Biochemist: This site offers strands where isoleucines sit among lysines, glutamines and serines. A binder has to cover the greasy side chains while satisfying the polar ones it takes away from water. What are we starting with?

The target is the copper chaperone PCu(A)C from an uncultured Campylobacter species: MIKKSMFIFGLLSSFIFANDIRISDAFAFESPTNSKHGAVFLKIENVGDKDINLIKASSNISDNVELHTHSDENGVIRMIKVDKMTIKAKSSLELKPKHEHIMLLNLKRPITKSTKIQLQLAFDNKSIVTVRNIAIKSR

The starting binder is a nanobody: EVQLVESGGGLVQAGGSLGLSCSASGLTGWFNVMGWYRQAPGKQREFVARIIGSDYTDYADTVKGRFTISRDNAKNTVYLQMNSLKPEDTAVYYCSSLDSDENPYWGQGTLVTVSS

Structural biologist: Every structure and outcome here comes from computational prediction of the interface, not from measurement. Numbering runs sequentially along each chain, without an antibody scheme. All three of the binder's CDR loops meet the target, with CDR1 near the target's Ser58 and Gln120, CDR2 near its Lys56 and Lys126, and CDR3 along its Ile128 to Arg132.

Biochemist: What happens with glutamate in place of Arg50, in CDR2?

Structural biologist: It brings a large predicted loss. Arginine lies against target Lys126 and hydrogen-bonds to its backbone, whereas the mutant has no reliable pose. An acid might seem suited to a lysine, but glutamate probably offers too little surface to pack against it.

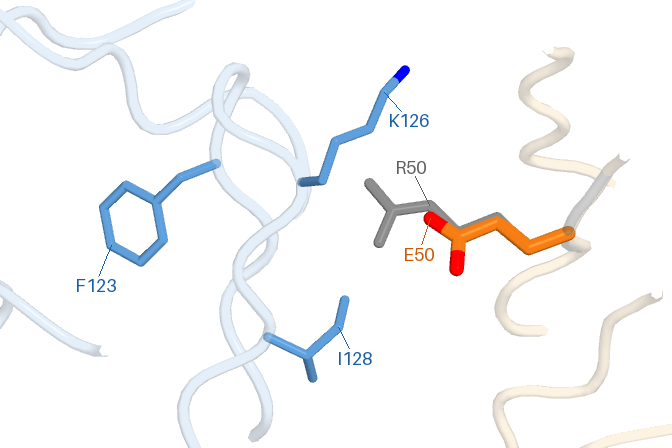
Glutamate in place of Arg50, overlaid on the earlier pose near target Phe123, Lys126 and Ile128, with the old side chain gray, the new one orange and target residues blue. Only one of the repeated predictions is pictured each time, with dashes for its possible hydrogen bonds; the discussion ignores those that don't recur across predictions.

Biochemist: And serine in place of Glu102, in CDR3?

Structural biologist: That mutant outperforms the start in silico and becomes the working design. Glutamate rests on target Val129 and Thr130 and hydrogen-bonds to the latter. Serine bonds to Thr130 too, and adds target Gln120. Elsewhere, binder Phe47 meets target Lys126 and binder Arg50 bonds to the backbone of target Phe123, though binder Tyr56 leaves target Ile55. A short, neutral side chain may fit these strands more easily than a long, charged one.

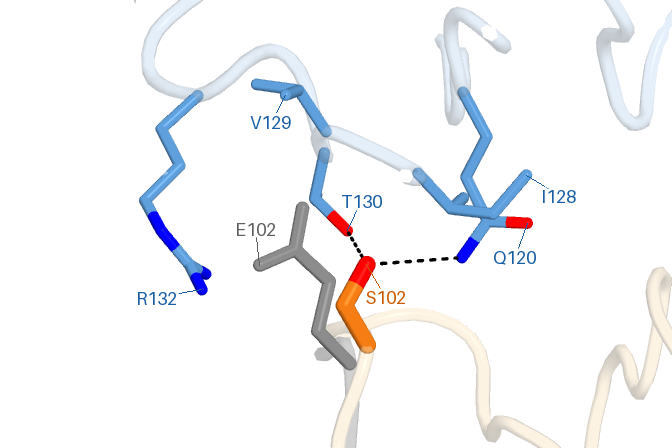
Serine in place of Glu102, with target Gln120, Ile128, Val129, Thr130 and Arg132.

Biochemist: What about glutamate in place of Pro104, also in CDR3?

Structural biologist: The prediction is a loss, so proline stays. Its ring packs against target Phe15, while glutamate only grazes target Ser13. The pose moves, and binder Ser100 and Ser102 lose their backbone bonds to target Thr130. Proline plausibly supplies both a nonpolar contact and stiffness in the loop.

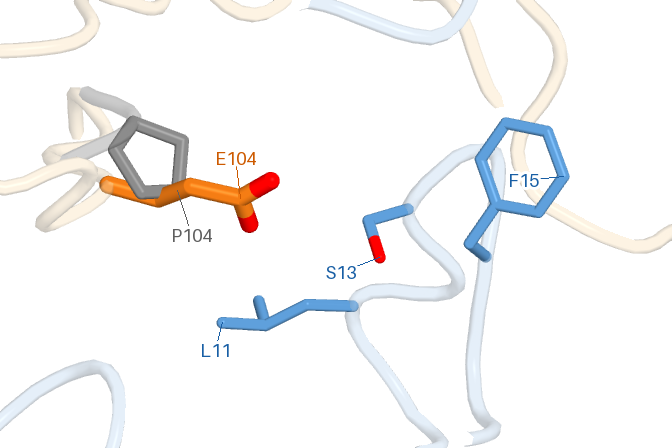
Glutamate in place of Pro104, with target Leu11, Ser13 and Phe15.

Biochemist: How does isoleucine in place of Asn32, in CDR1, fare?

Structural biologist: It underperforms badly in silico. Asparagine hydrogen-bonds to target Ser58 and Gln120, and with isoleucine no convincing complex emerges. A hydrocarbon side chain cannot make those bonds, which likely leaves the polar partners unsatisfied.

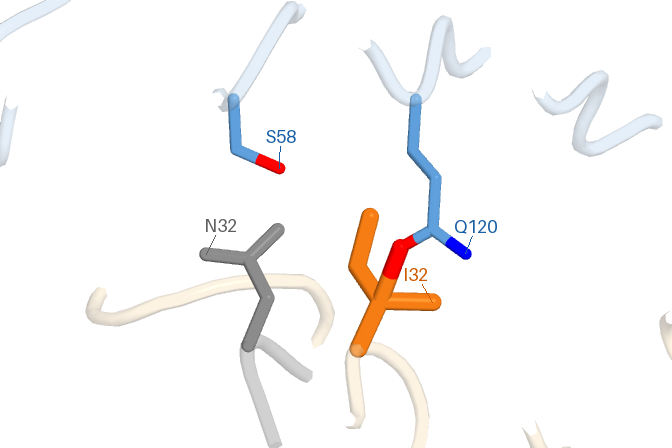
Isoleucine in place of Asn32, with target Ser58 and Gln120.

Biochemist: What does valine in place of Asp58, in the binder's CDR2, do?

Structural biologist: It comes out about even, and the working design keeps aspartate. The salt bridge to target Lys126 disappears, and valine finds no lasting contact. Binder Arg50 also loses its packing on that lysine and its bond to target Phe123. The bridge seems dispensable, perhaps because water competes well for both charges.

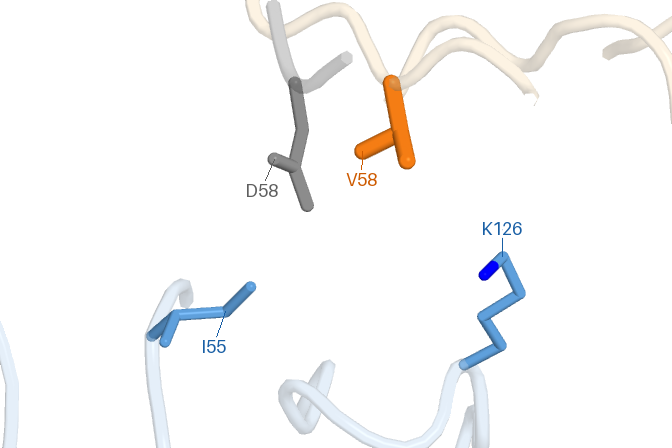
Valine in place of Asp58, with target Ile55 and Lys126.

Biochemist: And asparagine in place of Asp58?

Structural biologist: Here there is a predicted loss, and aspartate again remains. Asparagine likewise gives up the bridge without a stable replacement. Binder Ile52 reaches target Ile128, while binder Arg50 and Ser102 lose bonds to target Phe123 and Thr130, respectively. Since valine also drops the bridge, the contacts do not clearly explain the difference.

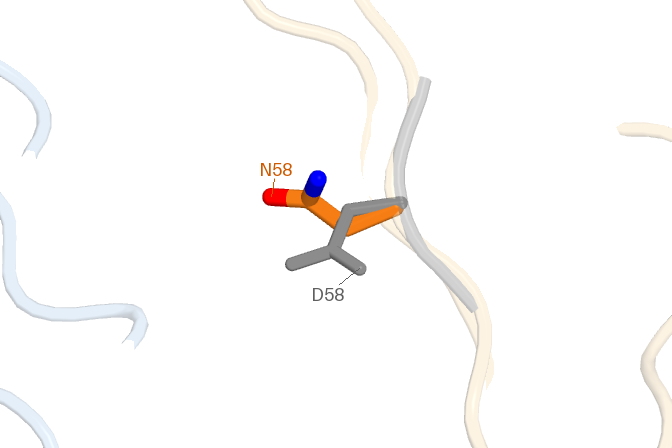
Asparagine in place of Asp58, with the old binder overlaid on the new pose and no target residue near enough to draw.

Biochemist: Back in CDR1, what about leucine in place of Asn32?

Structural biologist: A large loss is predicted. Asparagine's bonds to target Ser58 and Gln120 give way to an uncertain pose. Leucine resembles asparagine in outline, so shape without polar groups appears insufficient.

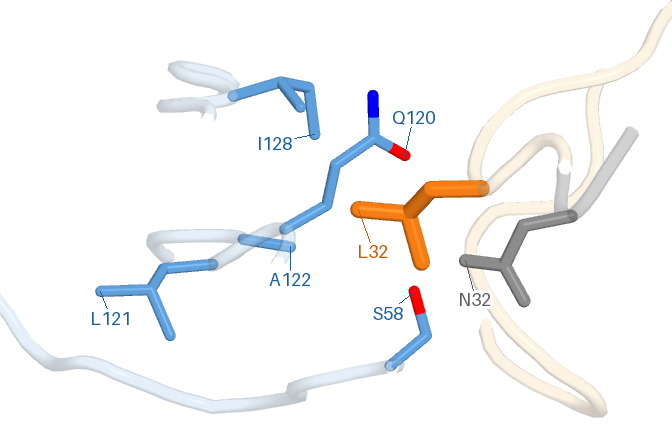
Leucine in place of Asn32, with target Ser58, Gln120, Leu121, Ala122 and Ile128.

Biochemist: How about leucine in place of Ser102?

Structural biologist: The prediction is essentially unchanged, so serine is kept. Leucine trades the hydrogen bonds to target Gln120 and Thr130 for packing on target Ile128. As the binder shifts, its Asp55 pairs with target Lys56 and its Ile52 and Tyr56 gain packing, while its Phe47 and Arg50 stop packing on target Lys126. These exchanges may roughly cancel.

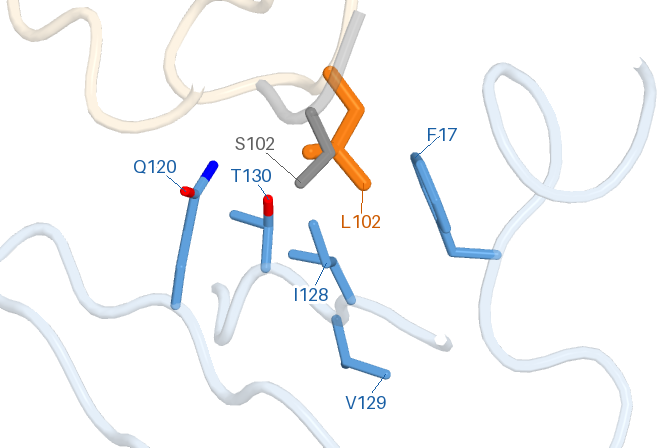
Leucine in place of Ser102, with target Phe17, Gln120, Ile128, Val129 and Thr130.

Biochemist: What comes of glycine in place of Asp99, in CDR3?

Structural biologist: Neither gain nor loss is predicted, and the mutation is not carried forward. Aspartate bonds to target Gln120 through its own backbone, which glycine can also do. Binder Ser100 gains packing on target Gln118, but it and binder Ser102 lose backbone bonds to target Thr130. The acidic side chain seems to contribute little.

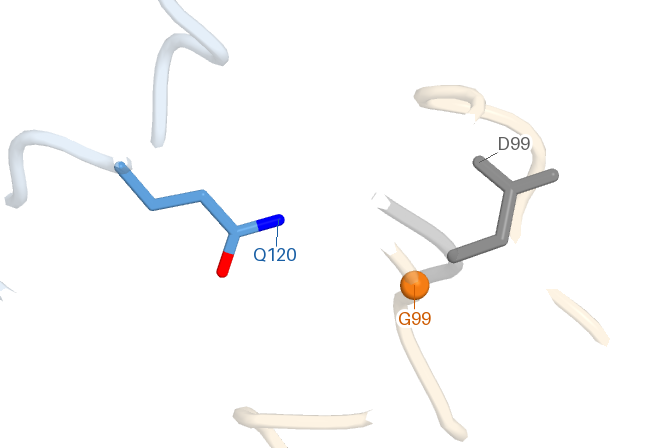
Glycine in place of Asp99, with target Gln120.

Biochemist: And next door, glycine in place of Ser100?

Structural biologist: This gives a predicted gain and joins Ser102 in the working design. Serine bonds to target Gln118 and Thr130, whereas glycine only brushes them and target Gln120. The pose shifts and binder Asp101 forms a salt bridge with target Lys116, although the bond from binder Arg50 to target Phe123 and the backbone bond from binder Ser102 to target Thr130 go. Glycine's small size and flexibility may let the loop settle more favorably.

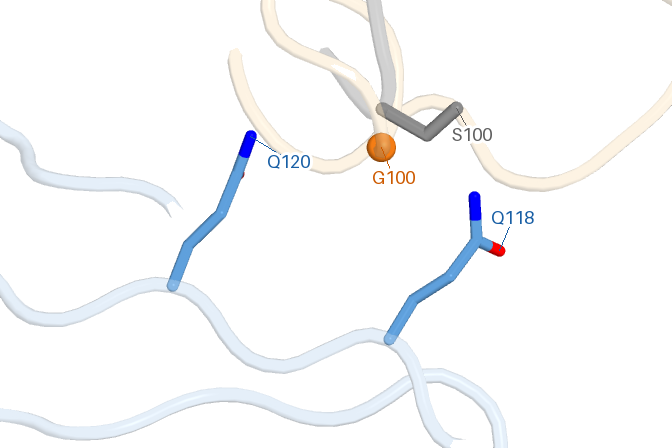
Glycine in place of Ser100, with target Gln118 and Gln120.

Biochemist: What about arginine in place of Ser102?

Structural biologist: The mutant falls far behind in silico. Serine's bond to target Thr130 is gone, and arginine makes no consistent contact. The binder moves, and its Asp101 loses the bridge to target Lys116. A long, positive side chain is probably hard to accommodate in a region that includes the target's own Arg132.

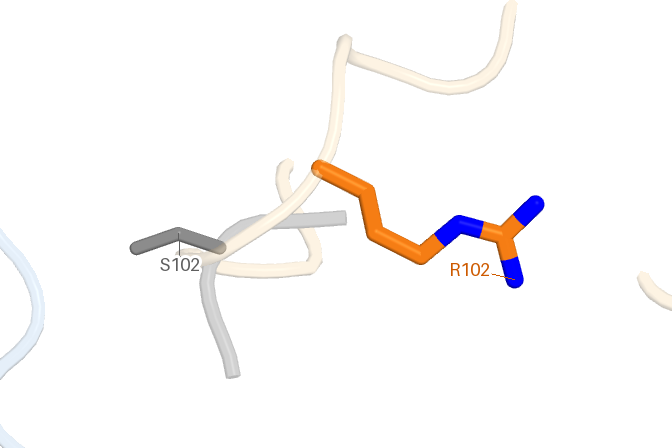
Arginine in place of Ser102, with the old binder overlaid on the new pose and no target residue near enough to draw.

Biochemist: How does glutamine in place of Trp30, in CDR1, turn out?

Structural biologist: The predicted loss is large. Tryptophan spreads across target Ser58, Ser59, Asn60, Gln118 and Gln120, while the mutant cannot be placed with confidence. Although those residues are polar, they seem to form a shelf for a broad, flat ring that a flexible amide cannot replace.

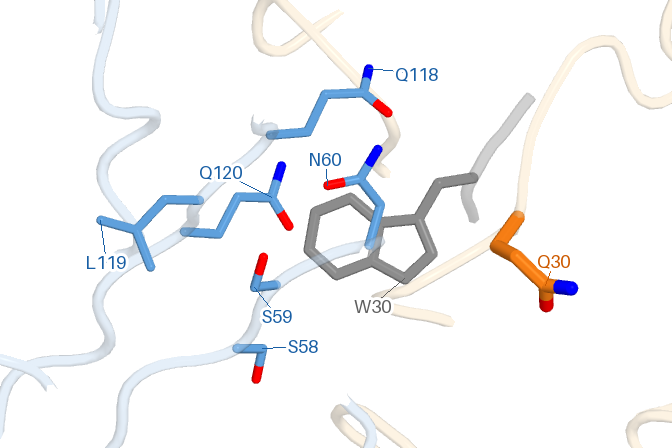
Glutamine in place of Trp30, overlaid on the earlier pose with target Ser58, Ser59, Asn60, Gln118, Leu119 and Gln120.

Biochemist: And arginine in place of Tyr59, in the binder's CDR2?

Structural biologist: It performs about the same in silico, and tyrosine stays. Tyrosine only skims target Lys126, and arginine has no persistent contact, so the side chain presumably matters little here.

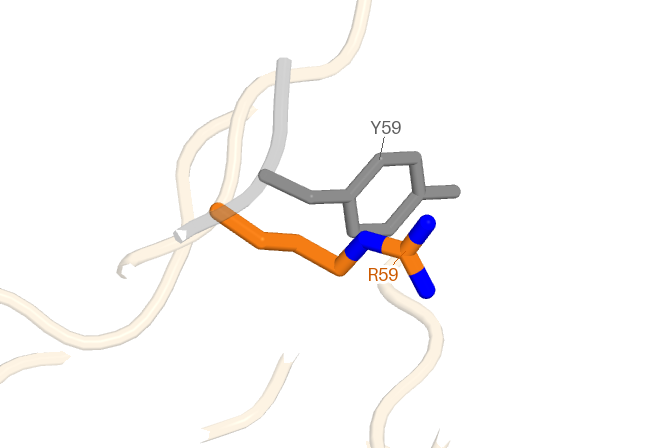
Arginine in place of Tyr59, with no target residue near enough to draw.

Biochemist: What happens with tyrosine in place of Arg50?

Structural biologist: It outperforms the working design by a wide margin in silico and is carried forward. Tyrosine gives up arginine's bond to the backbone of target Lys126 but keeps the packing on that residue and target Ile128. In the shifted pose, the backbones of binder Tyr59 and Leu98 bond to target Lys126 and Gln120, respectively. Binder Trp30 adds target Leu119, while binder Ser102 loses its bond to target Thr130. A neutral ring likely suits the isoleucine and the lysine's hydrocarbon stem without putting two positive charges together. With the glutamate result, this suggests that packing matters more here than charge pairing.

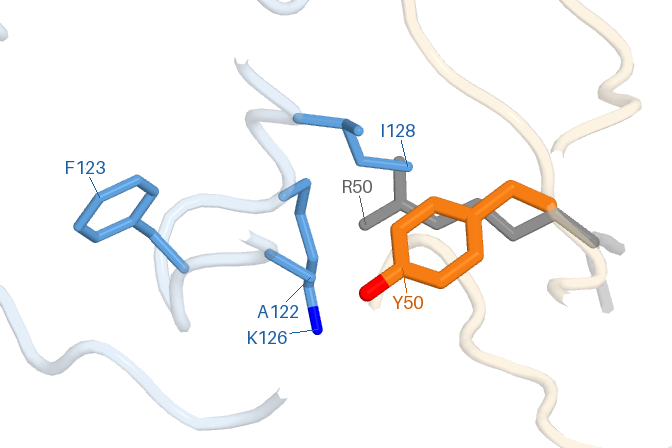
Tyrosine in place of Arg50, with target Ala122, Phe123, Lys126 and Ile128.

Biochemist: What about serine in place of Asp99?

Structural biologist: The result is roughly level, so aspartate is retained. Serine keeps the backbone bond to target Gln120 but not the one to target Thr130, and binder Trp30 slips off target Leu119. As with glycine, the main chain appears to do the useful work.

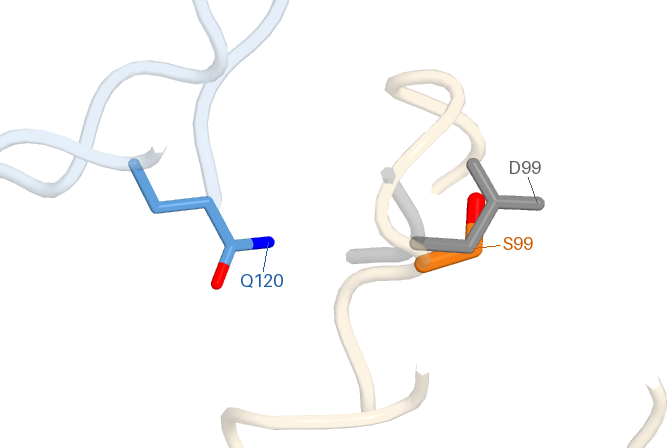
Serine in place of Asp99, with target Gln120.

Biochemist: And glutamine in place of Asn32?

Structural biologist: It underperforms severely in silico and is set aside. Asparagine now bonds to target Ser58, and glutamine yields no dependable pose. The amide is preserved but sits one carbon farther out, so the position seems to need the right reach as well as polarity.

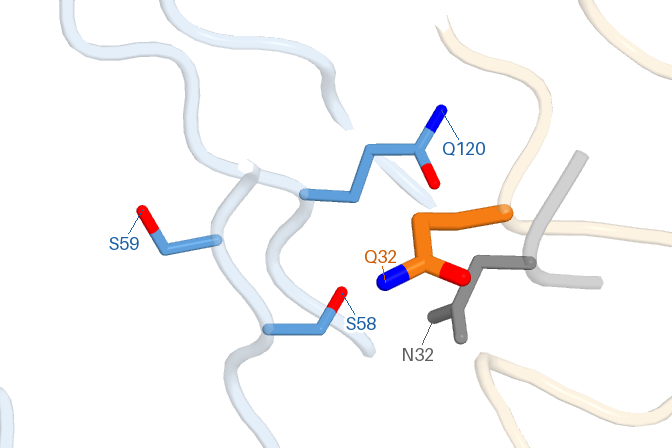
Glutamine in place of Asn32, with target Ser58, Ser59 and Gln120.

Biochemist: Which design comes out best overall?

Structural biologist: The one combining Tyr50, Gly100 and Ser102. It shows a large predicted gain over the start, with a confidently modelled interface.

Its sequence is: EVQLVESGGGLVQAGGSLGLSCSASGLTGWFNVMGWYRQAPGKQREFVAYIIGSDYTDYADTVKGRFTISRDNAKNTVYLQMNSLKPEDTAVYYCSSLDGDSNPYWGQGTLVTVSS

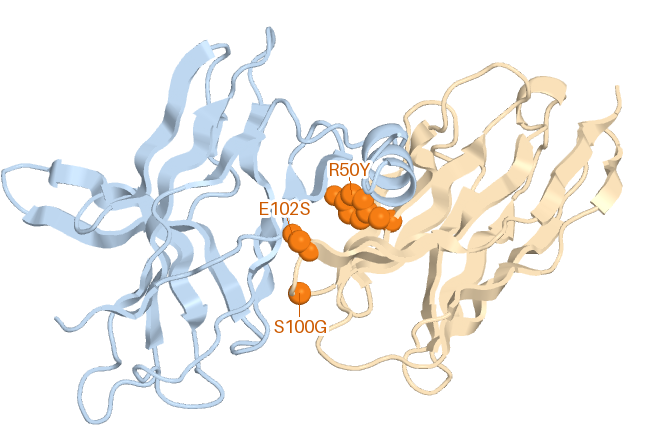
The whole final complex, with the target pale blue, the binder pale orange and side chains that differ from the start as orange spheres.

Biochemist: So what does this target want from a binder?

Structural biologist: The predictions favor tryptophan at binder position 30, covering the target's Ser58 to Asn60 and Gln118 to Gln120, with asparagine's short amide at binder position 32 bonding to target Ser58. They favor tyrosine at binder position 50, against target Lys126 and Ile128. The binder's Val33, Ile52 and Leu98 also cover that isoleucine, though their individual contributions are untested.

Binder CDR3 works largely through backbone bonds to target Gln118, Gln120, Thr130 and Arg132, with its Asp101 pairing with target Lys116. In that loop the predictions favor glycine at 100, an uncharged residue such as serine at 102, and proline over glutamate at 104. Binder positions 59 and 99 tolerate the changes tried, while 58 accepts valine but not asparagine. The predictions argue against glutamate at binder position 50, long charged side chains at 102, trading the ring at 30 for glutamine, and anything greasier or longer than asparagine at 32.